The target was the pyrroline-5-carboxylate reductase catalytic N-terminal domain-containing protein from Flavobacteriales.

Target sequence: MKIAIIGCGWVGKKLAEYLTGKGHHVIATTTSPDKIQELKTVAAEVHLLDFSKDSETEFLNDMDAAIFSMPISQSSWFKGFEEMQNSFPKTILFSSTGIYPHENRIFTEKDTTDLRPDIAAAEKTVREKYPQTNILRFGGLMGGERSLHNFFRNKEISNPEKRVNYIHYEDILAIVELLLNSDKSSEIYNIVAPEHPTMGEILNGEDGKSGDSYDSGQRIISSELLIREFNYTFLHPDPKFFNP

Starting nanobody (VHH), numbered sequentially rather than by an antibody scheme: EVQLVESGGGLVQPGGSLRLSCAASGFTSTISVMSWVRQAPGKGLEWIGRITHFGSTIYNPSLKSLVTISRDNSKNTLYLQMNSLRAEDTATYYCARVQPGSGATSGTVSGLGYWGQGTTVTVSS

Predicted complex (target, then binder):
């Protein structure tokens, strides 16, 4: 396939490397000229593209798929994105479970009230232009050099009993490939590891009660729709083990 | 036909090293979690570790210092490197693949739906 990764950041680079290694023709974009040479090691073509400026997008013609990875909480790219003249048979948007309100309950993709306005606006902007877009709402992105241990190094945990909603980047790669090979369109999926240990269990090595049901006294993002629709098995189901 | 075939077993002296291989064929999915499991004579199954298609590994904590799991996706081959072998490491060693849709977790053999025939490692004292 010819696949565009638009706004190719940290996970986008890993995705470009994977899809290129599978024989796909990958075009990556970045707003940062300094990243062009790095991205050329993992993509067939790399282009500078900043939707907040005058931008030429003819190089995106005749793509089989586009992955939109613009900063989901920013609106600076909306106007340029809306002006884009390209057509894509398949489109995927990288969004965030941060769209859900800060309430202690279980959230699913059916929860449509009190959504965070900036993320909701970004999702709407993309869906109005590309109605076929599958929206992936990621939990806290982890794996490789991104670890909670490194993030909280030398910091005290303010809420060690809080349960987490994280996702390992390898599962993002697997799920994107799954969707690229699927006829699903216009769907929304929460992409979160199915286990939700506490911060204390992750950072202090405290024993978790594996297999226990999570009560509604915590903010939990459910990925059950993805699991059920694709019979999906997470490569990294438990954030306790993201940093082996 | 789906197949997992282990090789590289045999007799090794205590303190020695051995590398086992597992050749996989007939699978339609390119995304997989592969595991090594062993069974000592007269004992139950002991999970050794697992590796994702992307190379991330998790090991049984009691074996972590003794083993390294790797894979070569271009050859569809899984490897288990074992060092500083002891008599208690005498076992039949199996490779296994997680069944799609299972809730496979670290530290268990649950959800391993495809198994090889095993290769025997004997560490003589």

All structures and outcomes here were computed predictions; none was measured.

## Candidate 1: p.Phe54His + p.Gly101Thr

In simulations of the complex, the p.Phe54His + p.Gly101Thr variant was predicted to bind far less favorably than the starting design. The binder's Phe54, in CDR2, had nestled against target Tyr18, Glu170, Leu173 and Leu235, while the backbone of Gly101, in CDR3, hydrogen-bonded to target Asn231 and Thr233. The variant could not be placed reliably. Histidine may have been too polar for the largely hydrophobic patch, or threonine may have disturbed the close backbone approach.

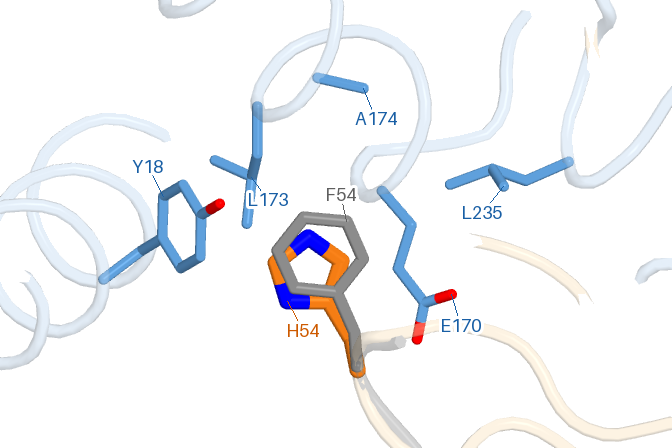
p.Phe54His overlaid on the earlier pose near target Tyr18, Glu170, Leu173 and Leu235, with the old side chain gray, the new one orange and target residues blue. In every panel, a dashed line is a polar contact in that particular model; the discussion ignores those that don't recur across predictions.

## Candidate 2: p.Thr30Lys + p.Ser56Lys

With p.Thr30Lys + p.Ser56Lys in place, the nanobody was predicted to bind much worse than the start. Thr30 in CDR1 had only grazed target Tyr18, Lys22 and Glu177, whereas Ser56 in CDR2 hydrogen-bonded to target Glu170. No dependable pose emerged. Although lysine complements glutamate in charge, it may have been too long to replace a small hydroxyl group here.

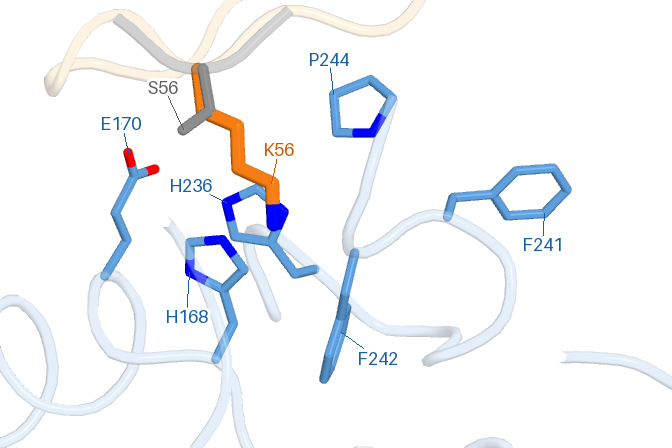
p.Ser56Lys overlaid on the earlier pose near target Glu170, His236 and Phe241.

## Candidate 3: p.Phe54Ile + p.Ser102Thr

After p.Phe54Ile + p.Ser102Thr, predicted affinity was far lower than at the start, and the binding geometry was uncertain. Ser102 in CDR3 had merely brushed target Thr233, making the loss of binder Phe54 the likelier cause. Isoleucine is hydrophobic too, but perhaps could not span target Tyr18, Leu173 and Leu235 as the flat ring had.

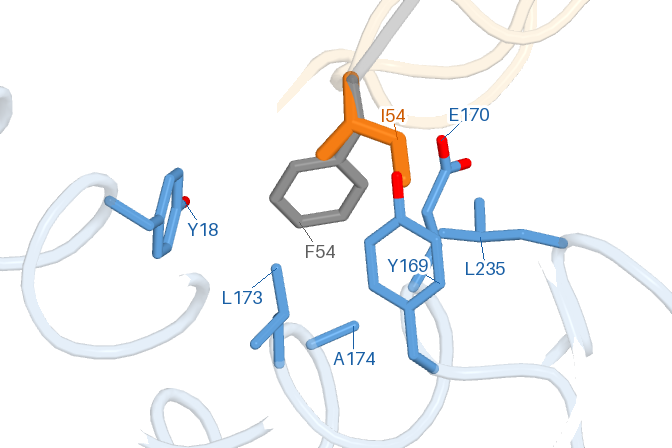
p.Phe54Ile overlaid on the earlier pose near target Tyr18, Leu173 and Leu235.

## Candidate 4: p.Arg50Leu + p.Ser106Phe

When p.Arg50Leu + p.Ser106Phe was introduced into the starting design, modelled binding was greatly weakened. Arg50 in CDR2 had hydrogen-bonded to the backbone of target Leu235, and Ser106 in CDR3 had rested against target Phe241. Both polar side chains became hydrophobic, but without a trustworthy pose, the contacts could not explain the drop.

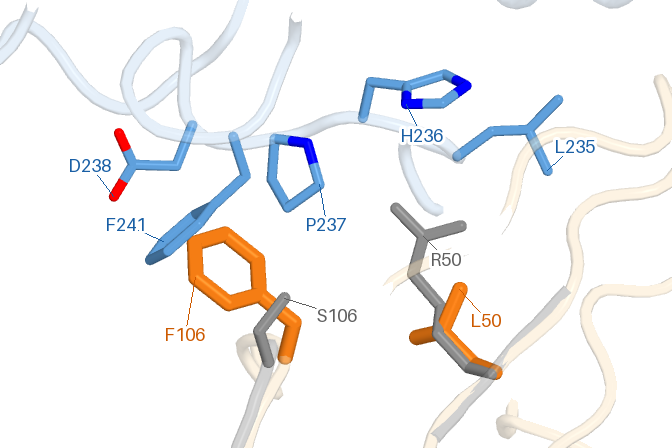
p.Arg50Leu + p.Ser106Phe overlaid on the earlier pose near target Leu235, His236 and Phe241.

## Candidate 5: p.Ile58Leu + p.Gly107Leu

For p.Ile58Leu + p.Gly107Leu, predicted binding improved over the start. In CDR2, Leu58 kept isoleucine's contact with target Phe241 and also reached Pro244. In CDR3, Leu107 met the same phenylalanine, where glycine had made no lasting contact. Broader nonpolar coverage plausibly outweighed the loss of the hydrogen bond from binder Arg50 to target Leu235. Both substitutions were carried forward.

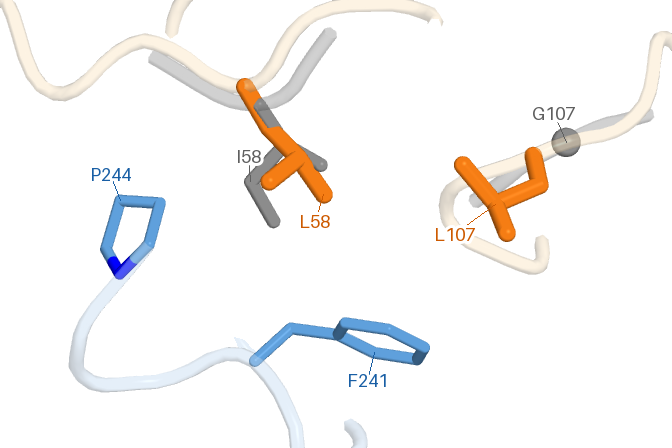
p.Ile58Leu + p.Gly107Leu with target Phe241 and Pro244.

## Candidate 6: p.Ile31Thr + p.Ser106Tyr

The p.Ile31Thr + p.Ser106Tyr change seemed to hurt predicted binding relative to candidate 5. Ile31 in CDR1 had packed against target Ala174 and Leu235; the smaller, more polar threonine only skimmed Ala174 and Glu177. Binder Tyr106 lay against target Phe241, as serine had, and binder Gln99 lost a backbone hydrogen bond to target Thr233. Reduced hydrophobic packing at position 31 may have contributed.

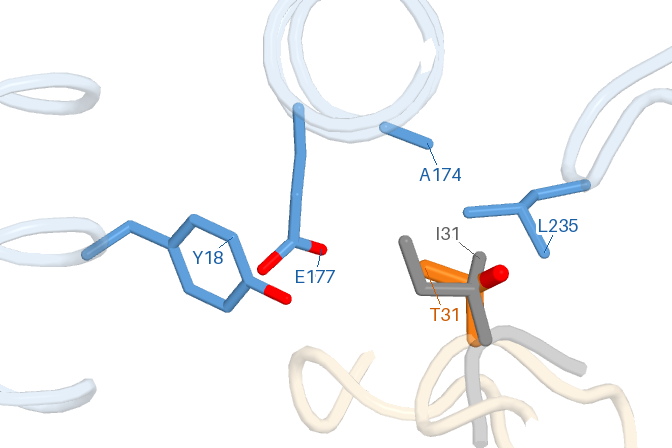
p.Ile31Thr with target Ala174, Glu177 and Leu235.

## Candidate 7: p.His53Phe + p.Gly103Thr

In simulations, the p.His53Phe + p.Gly103Thr variant was predicted to bind more favorably than the best design so far. His53 in CDR2 had scarcely reached target Tyr18, whereas phenylalanine settled against it. Position 103 in CDR3 had no persistent target contact before or after. The aromatic pairing was therefore the likelier explanation, though it was not tested alone. Both substitutions were kept.

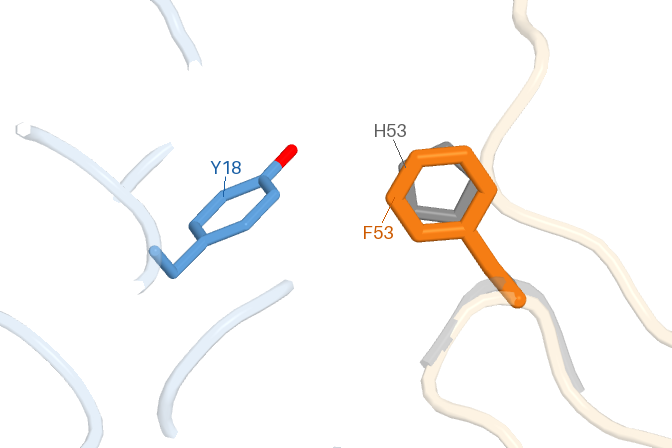
p.His53Phe with target Tyr18.

## Candidate 8: p.Phe53Leu + p.Thr57Ile

With p.Phe53Leu + p.Thr57Ile in place, the nanobody was expected to bind worse than candidate 7. In CDR2, Leu53 still leaned on target Tyr18, and position 57 still only grazed target Pro244. Elsewhere, binder Ile31 lost its packing with target Ala174 and Leu235, as did binder Thr52 with target His236. A restored hydrogen bond from binder Arg50, and new contact between binder Thr103 and target Pro194, apparently did not compensate.

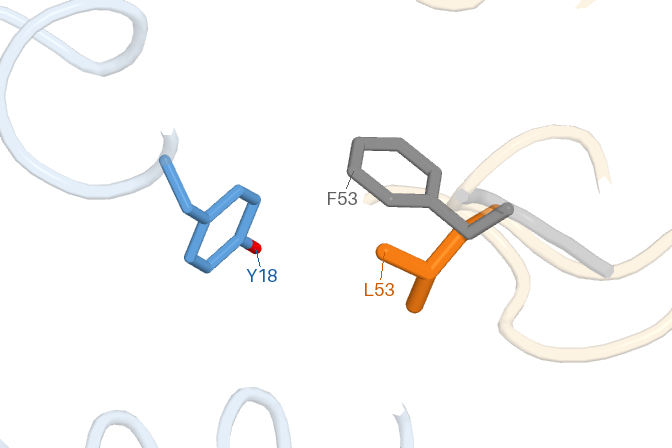
p.Phe53Leu with target Tyr18.

## Candidate 9: p.Ser32Leu + p.Ser102His

After p.Ser32Leu + p.Ser102His, computed affinity was lower than for candidate 7. Leu32 in CDR1 turned a marginal contact with target Leu235 into packing, and His102 retained serine's backbone hydrogen bond to target Thr233. Binder Thr30 and Arg50 gained hydrogen bonds, but Ile31 and Thr52 lost the same packing as in candidate 8. The new contacts may have come at the expense of more valuable ones.

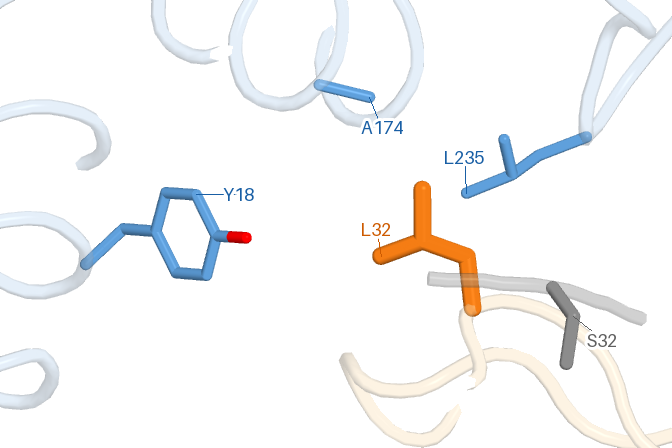
p.Ser32Leu with target Tyr18, Ala174 and Leu235.

## Candidate 10: p.Ile31Thr + p.Ser32Asn

When p.Ile31Thr + p.Ser32Asn was introduced into the best design so far, predicted binding was weakened. Binder Thr31 met target Tyr232 instead of Ala174 and Leu235, while Asn32, like serine, hardly touched target Leu235. As in candidate 6, threonine appeared to be a poor replacement for isoleucine against this nonpolar surface.

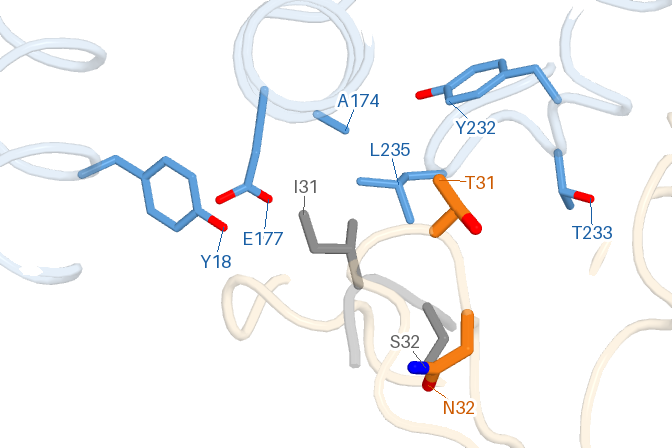
p.Ile31Thr + p.Ser32Asn with target Ala174, Tyr232 and Leu235.

## Candidate 11: p.Val98Leu + p.Gln99Glu

For p.Val98Leu + p.Gln99Glu, modelled binding held about steady versus candidate 7. Both CDR3 positions had been in faint contact with target Thr233; now Leu98 packed against it and Glu99 formed a backbone hydrogen bond to it. The closer contacts brought no evident benefit, for unclear reasons, and neither substitution was kept.

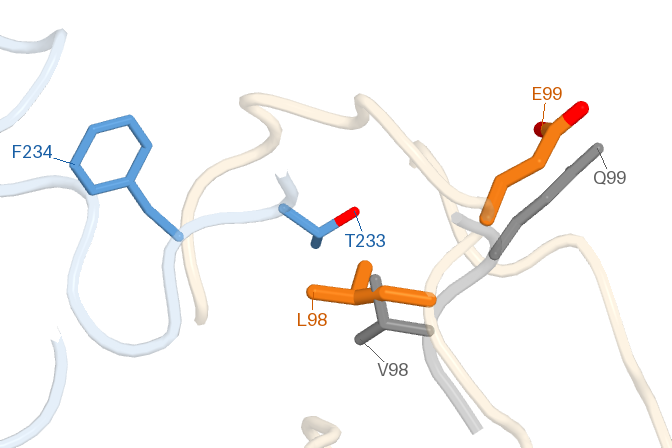
p.Val98Leu + p.Gln99Glu with target Thr233 and Phe234.

## Candidate 12: p.Phe53Leu + p.Gly55Leu

The p.Phe53Leu + p.Gly55Leu change seemed to hurt predicted binding badly relative to candidate 7. Binder Leu53 barely reached target Tyr18, Leu55 lost glycine's slight contact with target Glu170, and Thr52 no longer packed against target His236. Glycine permits backbone angles that leucine disfavors, so distortion of the CDR2 turn may have compounded the loss of the ring.

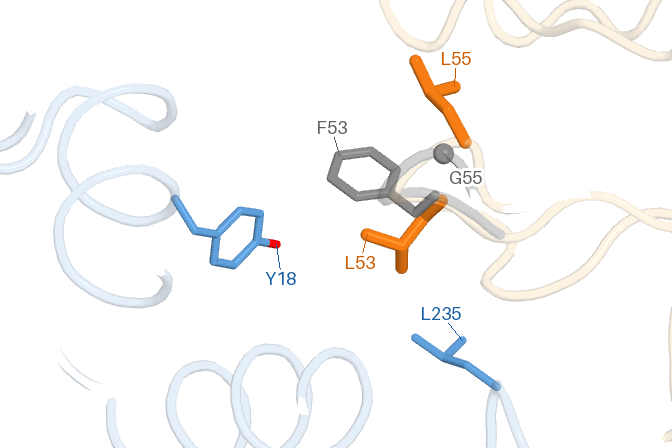
p.Phe53Leu + p.Gly55Leu with target Tyr18 and Leu235.

## Candidate 13: p.Val98Pro + p.Pro100Ala

In simulations, the p.Val98Pro + p.Pro100Ala variant was predicted to bind more favorably than candidate 7. Pro98 sat against target Thr233, which valine had only brushed, while Ala100 kept proline's light contacts with target Asn231 and Thr233. Binder Ile31, Thr105 and Ser106 gained packing with target Glu177, Glu195 and Phe241, respectively. Because proline restricts the backbone, moving it may have reshaped CDR3 for a better fit. Both substitutions were carried forward.

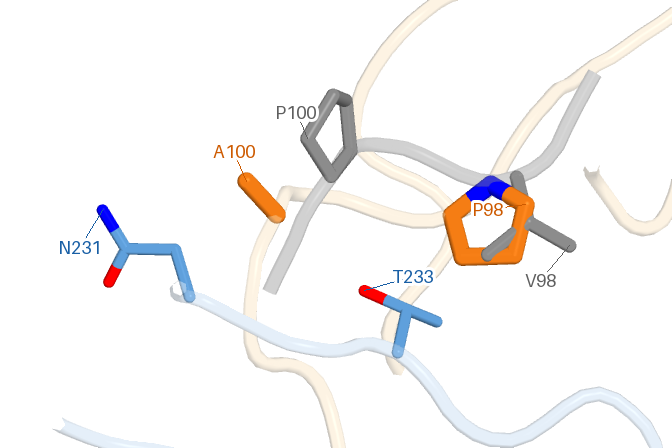
p.Val98Pro + p.Pro100Ala with target Asn231 and Thr233.

## Candidate 14: p.Phe54Val + p.Leu58Asp

With p.Phe54Val + p.Leu58Asp in place, the nanobody was predicted to bind far worse than candidate 13 and had no reliable placement. Valine was probably too small to fill the ring's site among target Tyr18, Glu170, Leu173 and Leu235. Aspartate put a charge where leucine had covered target Phe241 and Pro244. Either could have caused the drop.

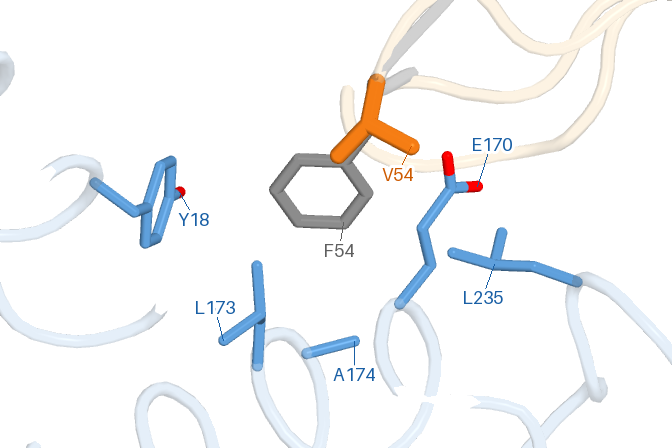
p.Phe54Val overlaid on the earlier pose near target Tyr18, Glu170, Leu173 and Leu235.

## Candidate 15: p.Ser32Trp + p.Ser102Met

After p.Ser32Trp + p.Ser102Met, predicted affinity was lower than for the best design so far. Trp32 only grazed target Leu235, as serine had. Met102 brushed target Thr233 alone, where serine had also skimmed Tyr232 and Phe234, and binder Thr105 lost its packing with target Glu195. The added bulk gained no firm contact and may have shifted CDR3.

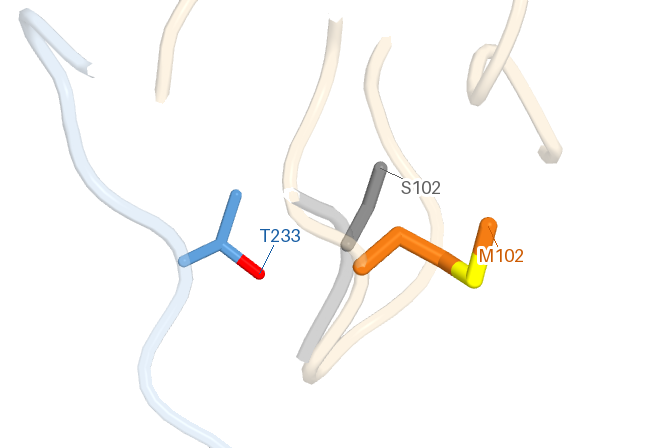
p.Ser102Met with target Thr233.

## Candidate 16: p.Arg50Trp + p.Ser102Gly

When p.Arg50Trp + p.Ser102Gly was introduced into candidate 13, computed binding was weakened. Both positions had touched the target only lightly; now Trp50 packed against target His236 and Gly102 made a backbone hydrogen bond to target Thr233. However, binder Ile31 and Thr105 lost their packing with target Ala174 and Glu195, respectively, which may have outweighed the local gains.

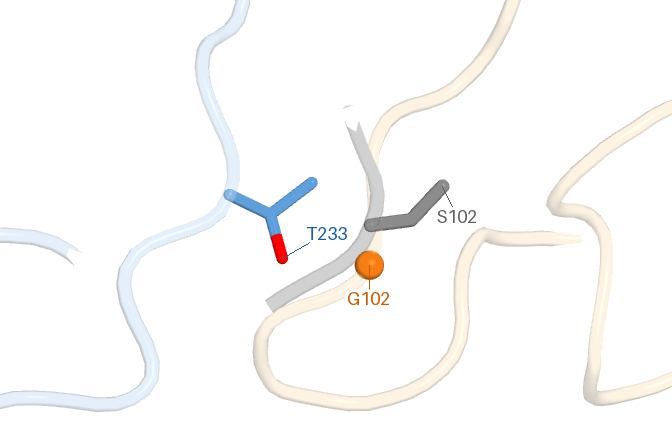
p.Ser102Gly with target Thr233.

## Candidate 17: p.Val33Tyr + p.Ser56Thr

For p.Val33Tyr + p.Ser56Thr, predicted binding deteriorated sharply versus candidate 13. Thr56 preserved the hydrogen bond to target Glu170 and added contact with His236. In CDR1, Val33 had fitted against target Leu235, but tyrosine only skimmed Thr233, Phe234 and Leu235. Binder Ile31 and Ser106 also lost packing with target Leu235 and Phe241, respectively. An oversized residue at position 33 was the likelier cause, though it was not isolated.

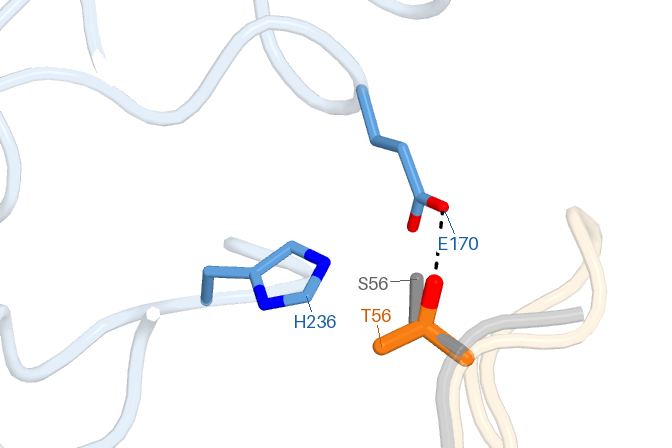
p.Ser56Thr with target Glu170 and His236.

## The overall best design and what the target favored

Candidate 13 was the best overall, with a confidently modelled interface and far better predicted binding than the start. It carried p.His53Phe + p.Ile58Leu + p.Val98Pro + p.Pro100Ala + p.Gly103Thr + p.Gly107Leu.

Final sequence: EVQLVESGGGLVQPGGSLRLSCAASGFTSTISVMSWVRQAPGKGLEWIGRITFFGSTLYNPSLKSLVTISRDNSKNTLYLQMNSLRAEDTATYYCARPQAGSTATSLTVSGLGYWGQGTTVTVSS

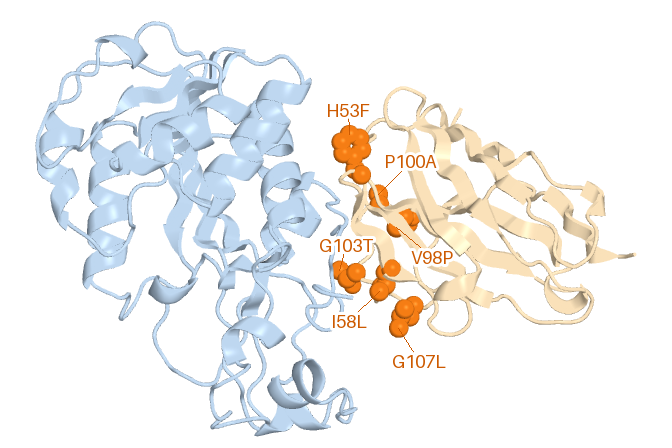
The whole final complex, with the target pale blue, the binder pale orange and side chains that differ from the start as orange spheres.

Because substitutions came in pairs, preferences at single positions remained inferences. The predictions favored aromatic rings at binder positions 53 and 54 against target Tyr18, with Phe54 also reaching Glu170, Leu173 and Leu235. They favored aliphatic side chains on the other nonpolar surfaces: binder Ile31 and Val33 around target Leu235, and binder Leu58 and Leu107 around target Phe241.

Polar contacts came from the small hydroxyl side chains of binder Thr52 and Ser56, bonded to target Glu170, and from the CDR3 backbone at Gln99 and Gly101, along target Asn231 and Thr233. Keeping binder Gly55 and Gly101, and pairing Pro98 with Ala100, appeared to suit the loop shapes.

The predictions argued against replacing binder Phe54, putting threonine at position 31, placing charges at 56 or 58, or adding bulk at 32, 33 or 55. They also disfavored designs that gained local contacts while loosening the packing of binder Ile31 against target Ala174 and Leu235.